A binder at this site has to satisfy two kinds of chemistry at once. Lysines and acidic residues call for charged or hydrogen-bonding partners, while the aromatic rings between them offer nonpolar surface to cover. The target is a DUF779 domain-containing protein from Bacillota, possibly a single domain of it, and the binder is a nanobody. Every structure and binding outcome here is computed, and none is measured.

Target sequence: MNNVVNFKMILEINQLLKQNNIEYSIHGVGGCTCCGLELRQEGKSYPTDKILEVINGYLKNHWIYVQENKYQPGFLTIHSKFDKNP

Starting nanobody: QVQLVETGGGLVQAGGSLRLSCVASGGTVRIDTMGWFRQAPGKERDFVAGINWDDGSTYYQDSVKGRFTISRDNAKNTVYLQMNSLKPEDTAVYYCKADLYDKYRGTPGDSVWGRGTLVTVSS

Folding the sequences together gives this model.
Amino acid sequence: MNNVVNFKMILEINQLLKQNNIEYSIHGVGGCTCCGLELRQEGKSYPTDKILEVINGYLKNHWIYVQENKYQPGFLTIHSKFDKNP
Amino acid sequence: QVQLVETGGGLVQAGGSLRLSCVASGGTVRIDTMGWFRQAPGKERDFVAGINWDDGSTYYQDSVKGRFTISRDNAKNTVYLQMNSLKPEDTAVYYCKADLYDKYRGTPGDSVWGRGTLVTVSS
Repeated sequence: MNNVVNFKMILEINQLLKQNNIEYSIHGVGGCTCCGLELRQEGKSYPTDKILEVINGYLKNHWIYVQENKYQPGFLTIHSKFDKNP
Repeated sequence: QVQLVETGGGLVQAGGSLRLSCVASGGTVRIDTMGWFRQAPGKERDFVAGINWDDGSTYYQDSVKGRFTISRDNAKNTVYLQMNSLKPEDTAVYYCKADLYDKYRGTPGDSVWGRGTLVTVSS
């Protein structure tokens, strides 16, 4: 299982955000999809938890999810649903 | 306070079948994902199969694909693992895991584990 949000997935997520009238977009940090994602505000403000709900809804079939970085607002960390730690 | 209770483990001959059940109880917390992991003697705990709770989509470890089937009953908050064509290498303690949804973050959050059920496959 690949724990990376690749460029195709980024494009599809951004289309989904647009379809939901969420004026935000996601991007690979430094052009790299393996280092996490940047969440950019493009227009009016929208609750972050609702934005992540849409993004994670897309990602469920890839068995990964994203969370907002606690120390760097606007940056997302990528996590696997196969985590075996109790 | 979600609790998971696995049942259905036991001793079975190679080529046989078992069905594991895991009932989630306690609390009103939304489940995002449920799955099965297993731990053989002397080995680390490994993923076996998972199911997304809302749409029922599934994923399987390659070594069990075609032999094991994960399914759910949302009304009973229960996940099942049908294990067919069992092999001695399937011998392990099987653990149920639930990933709980954190509505405040919009993401899966904490996980809950069952205590496990032993499956022994004799040759």

Numbering runs sequentially along each chain, without an antibody numbering scheme. At the start, the binder's CDR1 and CDR2 meet target Lys60, Trp63 and Lys81. CDR3 reaches target Glu53, Asn56 and the strand from Tyr65 to Gln67, while the framework covers the target's tail from Phe82 onward. Each variant is compared with the parent, the best design so far. Replacements are always in the binder.

## Variant 1: position 101

Replacing tyrosine 101 with tryptophan in CDR3 is favored by the calculation. The tyrosine hydrogen-bonds to target Glu53, whereas the tryptophan rests against that helical residue. A broader ring may be worth more here than an exposed hydrogen bond, for which water competes. This variant becomes the parent.

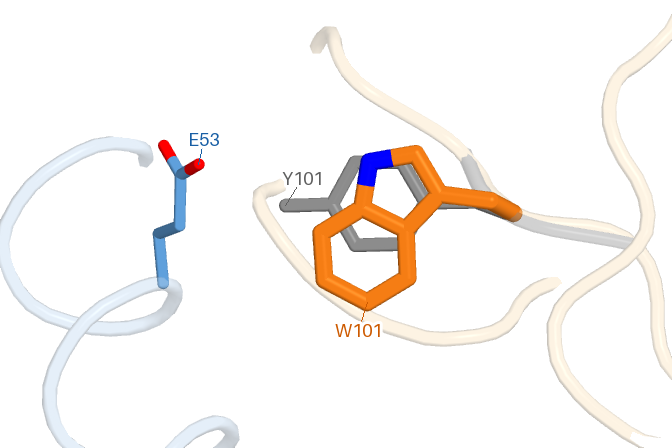
Tyrosine 101 to tryptophan beside target Glu53, with the old side chain gray, the new one orange and target residues blue. The close-ups each come from a single predicted structure, whose polar contacts are dashed; the text follows the consensus of the predictions, so the two can differ.

## Variant 2: position 52

The calculation disfavors asparagine 52 to tryptophan in CDR2. Both side chains lie against target Lys60 and Trp63, but tryptophan trades a hydrogen bond to target Lys81 for packing. Binder Thr33 and Asp54 also lose packing contacts, so the ring may crowd its neighbors. The parent keeps asparagine.

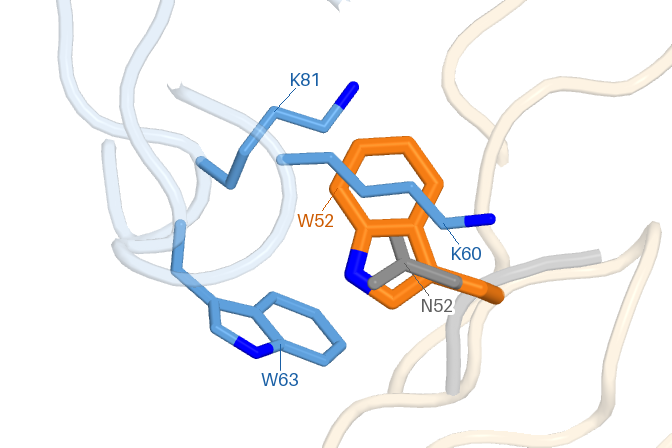
Asparagine 52 to tryptophan, with target Lys60, Trp63 and Lys81.

## Variant 3: positions 50 and 101

Together, glycine 50 to phenylalanine and tryptophan 101 to lysine are strongly disfavored. In the parent, CDR2's Gly50 grazes target Trp63 and Trp101 lies on target Glu53. The variant yields no reliable binding arrangement, so crowding at 50 cannot be distinguished from loss of the ring at 101. Neither is kept.

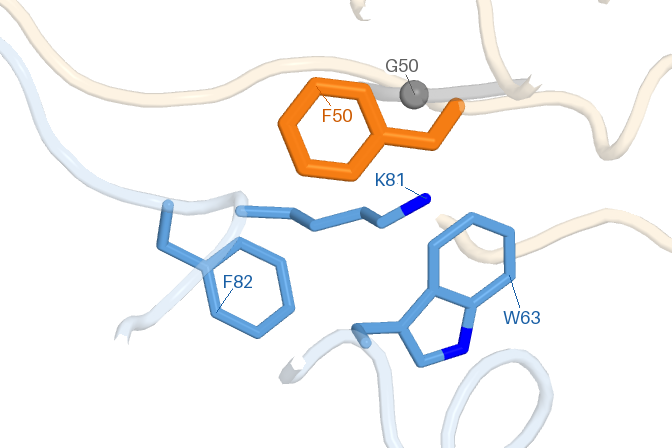
Glycine 50 to phenylalanine, with target Trp63, Lys81 and Phe82.

## Variant 4: positions 107 and 109

Threonine 107 to proline with glycine 109 to phenylalanine, both in CDR3, fares far worse in the calculation. The parent's Thr107 hydrogen-bonds to target Asn56 and the Val66 backbone, while Gly109 only brushes target Gln67. The variant cannot be placed with confidence and is dropped. Proline removes the hydroxyl and phenylalanine adds bulk, and either could be responsible.

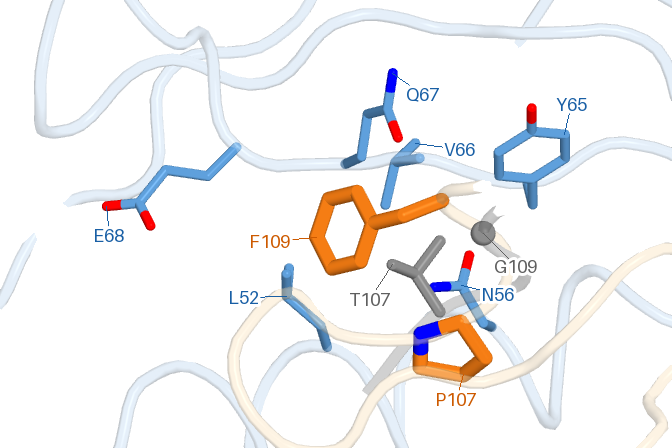
Threonine 107 to proline and glycine 109 to phenylalanine, with target residues including Asn56, Val66 and Gln67.

## Variant 5: position 32

Aspartate 32 to tryptophan in CDR1 is heavily disfavored. The aspartate forms a salt bridge with target Lys81, and with tryptophan the predicted docking becomes uncertain. Losing that charge pair is a plausible cause, though the ring's size may also matter. Aspartate stays.

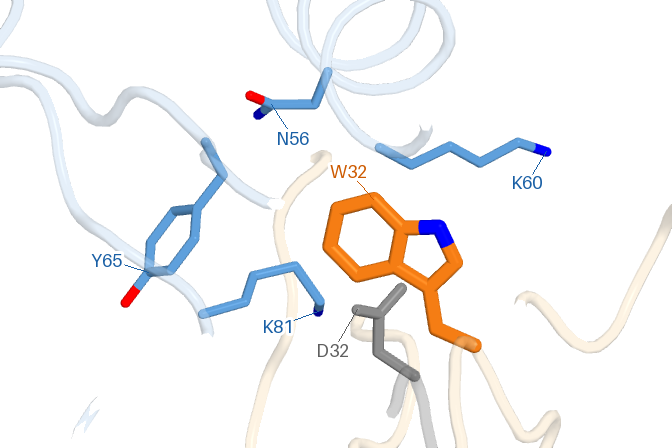
Aspartate 32 to tryptophan, with target Asn56, Lys60, Tyr65 and Lys81.

## Variant 6: position 108

The calculation is indifferent to proline 108 to threonine in CDR3. Either residue sits on target Tyr65 and makes a backbone hydrogen bond to target Gln67, suggesting that proline's rigid ring is dispensable. The parent stands.

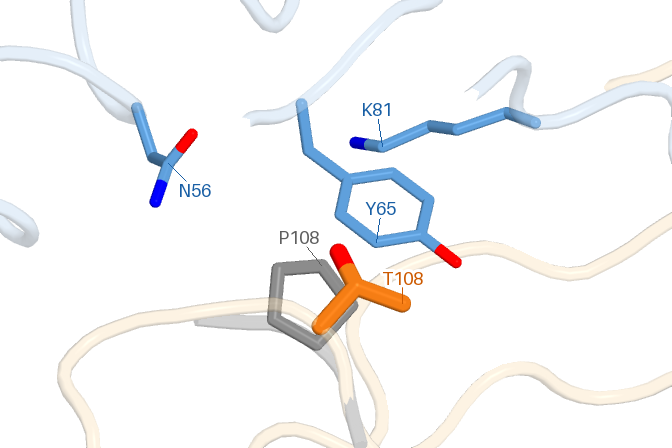
Proline 108 to threonine, with target Asn56, Tyr65 and Lys81.

## Variant 7: positions 32 and 50

Combining aspartate 32 to glutamine with glycine 50 to methionine is strongly disfavored, and no dependable complex emerges. Neutral glutamine cannot reproduce the salt bridge to target Lys81, and methionine adds bulk where glycine skims target Trp63. Their effects cannot be separated, and both are discarded.

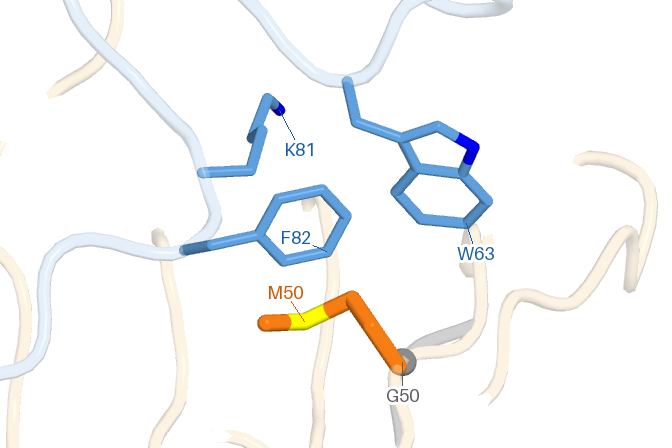
Glycine 50 to methionine, with target Trp63, Lys81 and Phe82.

## Variant 8: positions 52 and 99

Asparagine 52 to glutamine, paired with aspartate 99 to leucine, is favored by the calculation. Gln52 keeps the asparagine's contacts and also hydrogen-bonds to the backbone of target Lys60, a bond that Asn52 makes in the starting design but not in the parent. In CDR3, Asp99 hardly reaches target Lys81, whereas leucine packs against both it and target Tyr65. Lysine's long hydrocarbon stem can suit a nonpolar partner. Neither replacement earns the credit alone, and both enter the parent.

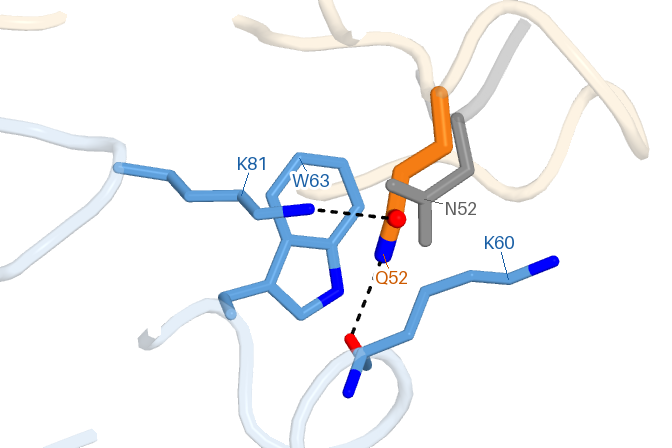
Asparagine 52 to glutamine, with target Lys60, Trp63 and Lys81.

## Variant 9: positions 99 and 104

Leucine 99 to histidine with tyrosine 104 to tryptophan leaves the prediction about level. Histidine covers target Tyr65 and Lys81 as leucine does, suggesting that filling this space matters more than being purely nonpolar. Either ring at CDR3 position 104 only grazes target Asp49. Neither replacement is adopted.

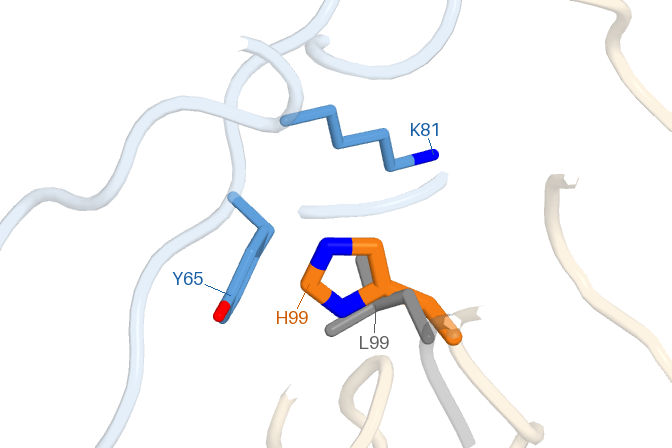
Leucine 99 to histidine, with target Tyr65 and Lys81.

## Variant 10: positions 97 and 107

The calculation disfavors lysine 97 to phenylalanine together with threonine 107 to tyrosine, both in CDR3. Phe97 lies against target Phe82 but gives up the lysine's hydrogen bond to the target Asp83 backbone. Tyr107 adds target Tyr65 to the threonine's packing on Leu52 and Gln67. Binder Asp46 also loses a salt bridge to target Lys84. The added aromatic contact apparently fails to repay the polar losses, and the pair is dropped.

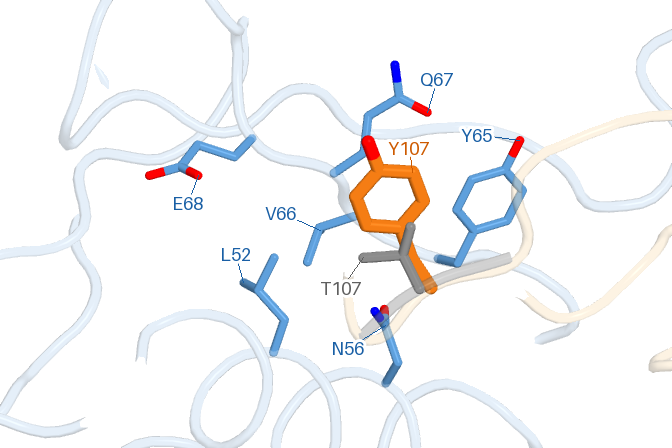
Threonine 107 to tyrosine, with target residues including Leu52, Tyr65 and Gln67.

## Variant 11: position 55

Aspartate 55 to asparagine in CDR2 is neither favored nor disfavored. The salt bridge to target Lys60 fades to a marginal contact, perhaps at little cost because binder Asp54 also pairs with that lysine. The parent retains Asp55.

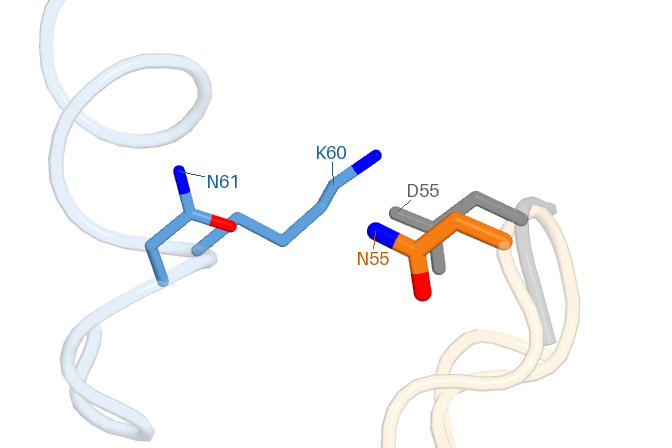
Aspartate 55 to asparagine, with target Lys60 and Asn61.

## Variant 12: position 99

Leucine 99 to alanine is disfavored by the calculation. Leucine spans target Tyr65 and Lys81, while alanine makes no consistent contact with the target. Together with the histidine result, this suggests that the position needs enough bulk to reach them. Leucine remains.

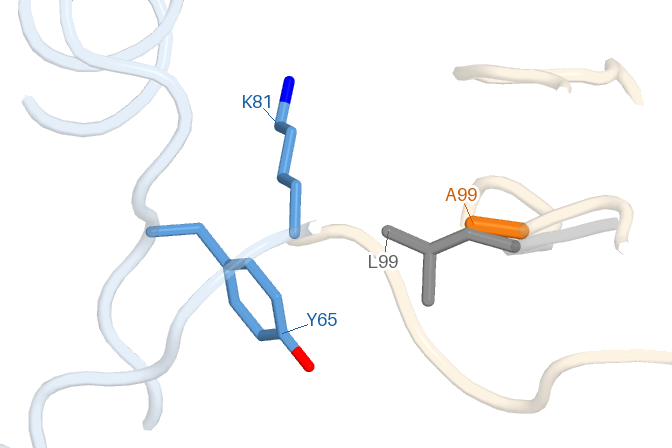
Leucine 99 to alanine, with target Tyr65 and Lys81.

## Variant 13: position 108

The calculation favors proline 108 to isoleucine. Packing on target Tyr65 and the backbone hydrogen bond to Gln67 persist, so the local contacts alone do not explain the gain. Isoleucine may cover the ring better than proline or the smaller, polar threonine. Elsewhere, binder Thr33 gains a hydrogen bond to target Lys81 and Thr107 one to target Asn56, while Leu99 leaves target Tyr65 and Gln52 loses its bond to Lys81. Ile108 joins the parent.

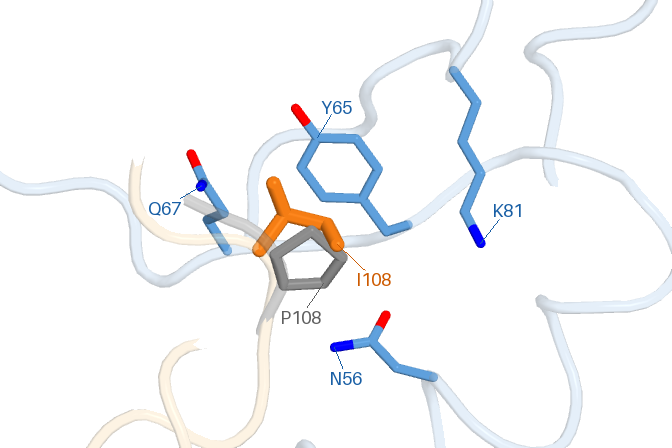
Proline 108 to isoleucine, with target Asn56, Tyr65, Gln67 and Lys81.

## Variant 14: positions 57 and 105

Serine 57 to phenylalanine plus arginine 105 to tyrosine is strongly disfavored. In CDR2, Phe57 packs against target Trp63, which serine scarcely meets. In CDR3, both residues at 105 stay peripheral, near target Asp49 and Leu52. Binder Asp54 stops packing on target Lys60, but these shifts hardly account for so large a decline. Neither replacement is retained.

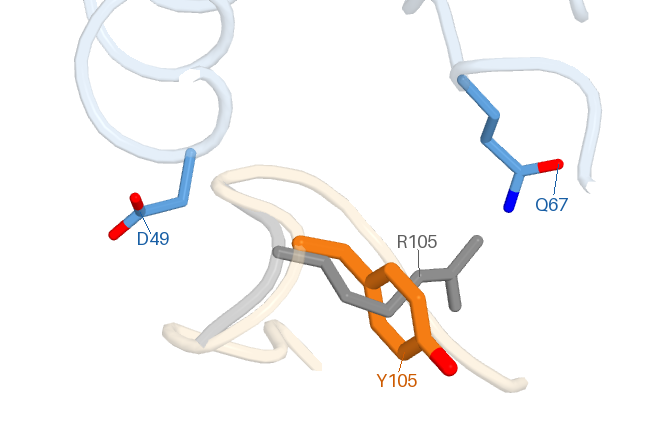
Arginine 105 to tyrosine, with target Asp49 and Gln67.

## Variant 15: position 104

With tyrosine 104 to lysine, the prediction is essentially unchanged. Lysine could in principle pair with target Asp49, but like tyrosine it makes only glancing contact. The parent is left as it is.

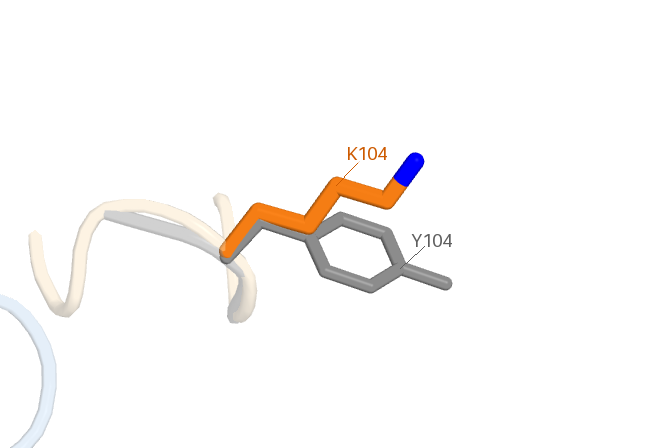
Tyrosine 104 to lysine, with no target residue near enough to draw.

## Variant 16: position 58

The calculation shows no real preference for threonine 58 to serine in CDR2. Both residues sit at the fringe of target Trp63, so the missing methyl group probably has little to contribute. Threonine stays.

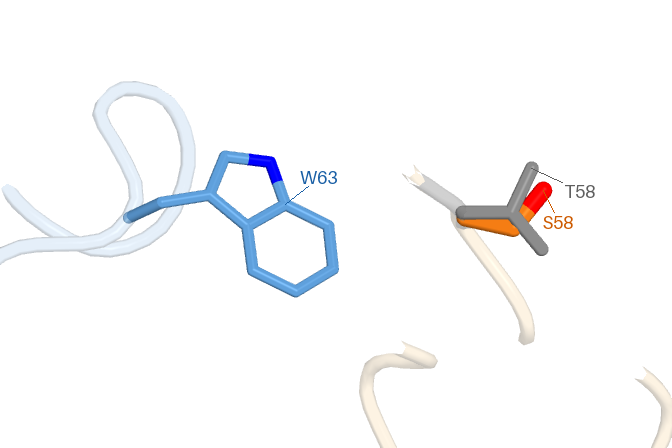
Threonine 58 to serine, with target Trp63.

## Variant 17: position 107

On its own, threonine 107 to proline is strongly disfavored by the calculation. Proline packs against target Asn56 and Tyr65 and makes a backbone hydrogen bond to Gln67, but loses the threonine's bonds to Asn56 and the Val66 backbone. Binder Gly106 also loses its backbone bond to target Asn56. With neither a hydroxyl nor a backbone NH, proline probably disrupts this polar network, which could also explain variant 4. Thr107 is kept.

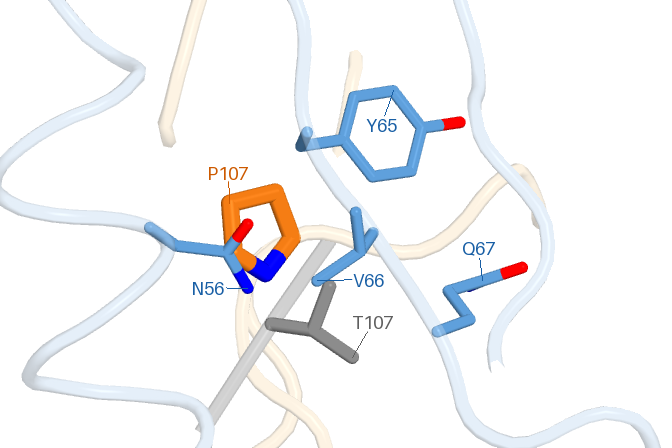
Threonine 107 to proline, with target Asn56, Tyr65, Val66 and Gln67.

## What this target wants from a binder

The best design is variant 13, which carries Gln52, Leu99, Trp101 and Ile108. It is predicted to bind far better than the starting nanobody, with a confidently modelled interface.

Final nanobody: QVQLVETGGGLVQAGGSLRLSCVASGGTVRIDTMGWFRQAPGKERDFVAGIQWDDGSTYYQDSVKGRFTISRDNAKNTVYLQMNSLKPEDTAVYYCKALLWDKYRGTIGDSVWGRGTLVTVSS

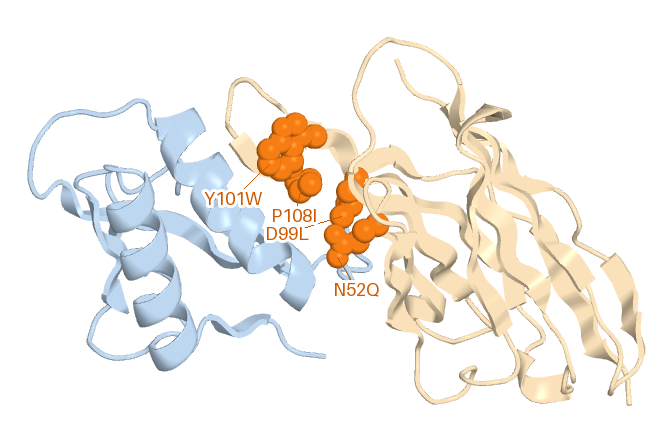
The final complex, with the target pale blue, the binder pale orange and the side chains that differ from the start as orange spheres.

The predictions favor keeping the binder's polar anchors: an acid at 32 facing target Lys81, an amide at 52 beside target Lys60 and Trp63, and threonine at 107 bonded to target Asn56 and Val66. Binder Asp54 and Asp55 both pair with target Lys60, though the charge at 55 appears optional.

Around these anchors, the predictions favor packing from CDR3. Position 99 suits a medium-sized side chain against target Lys81, 108 suits isoleucine on target Tyr65, and 101 suits tryptophan on the target helix, where it finally rests on Asn56. Binder Phe37, Phe47, Tyr59 and Trp113 cover the target's tail and Glu44 pairs with target Lys84, but none of these is varied. Positions 58 and 104 tolerate the replacements tried.

The calculation argues against tryptophan at 32 or 52, alanine at 99 and proline at 107. Bulk at 50, 57 or 109, phenylalanine at 97 and tyrosine at 105 or 107 are also suspect, although each appears only in a disfavored pair.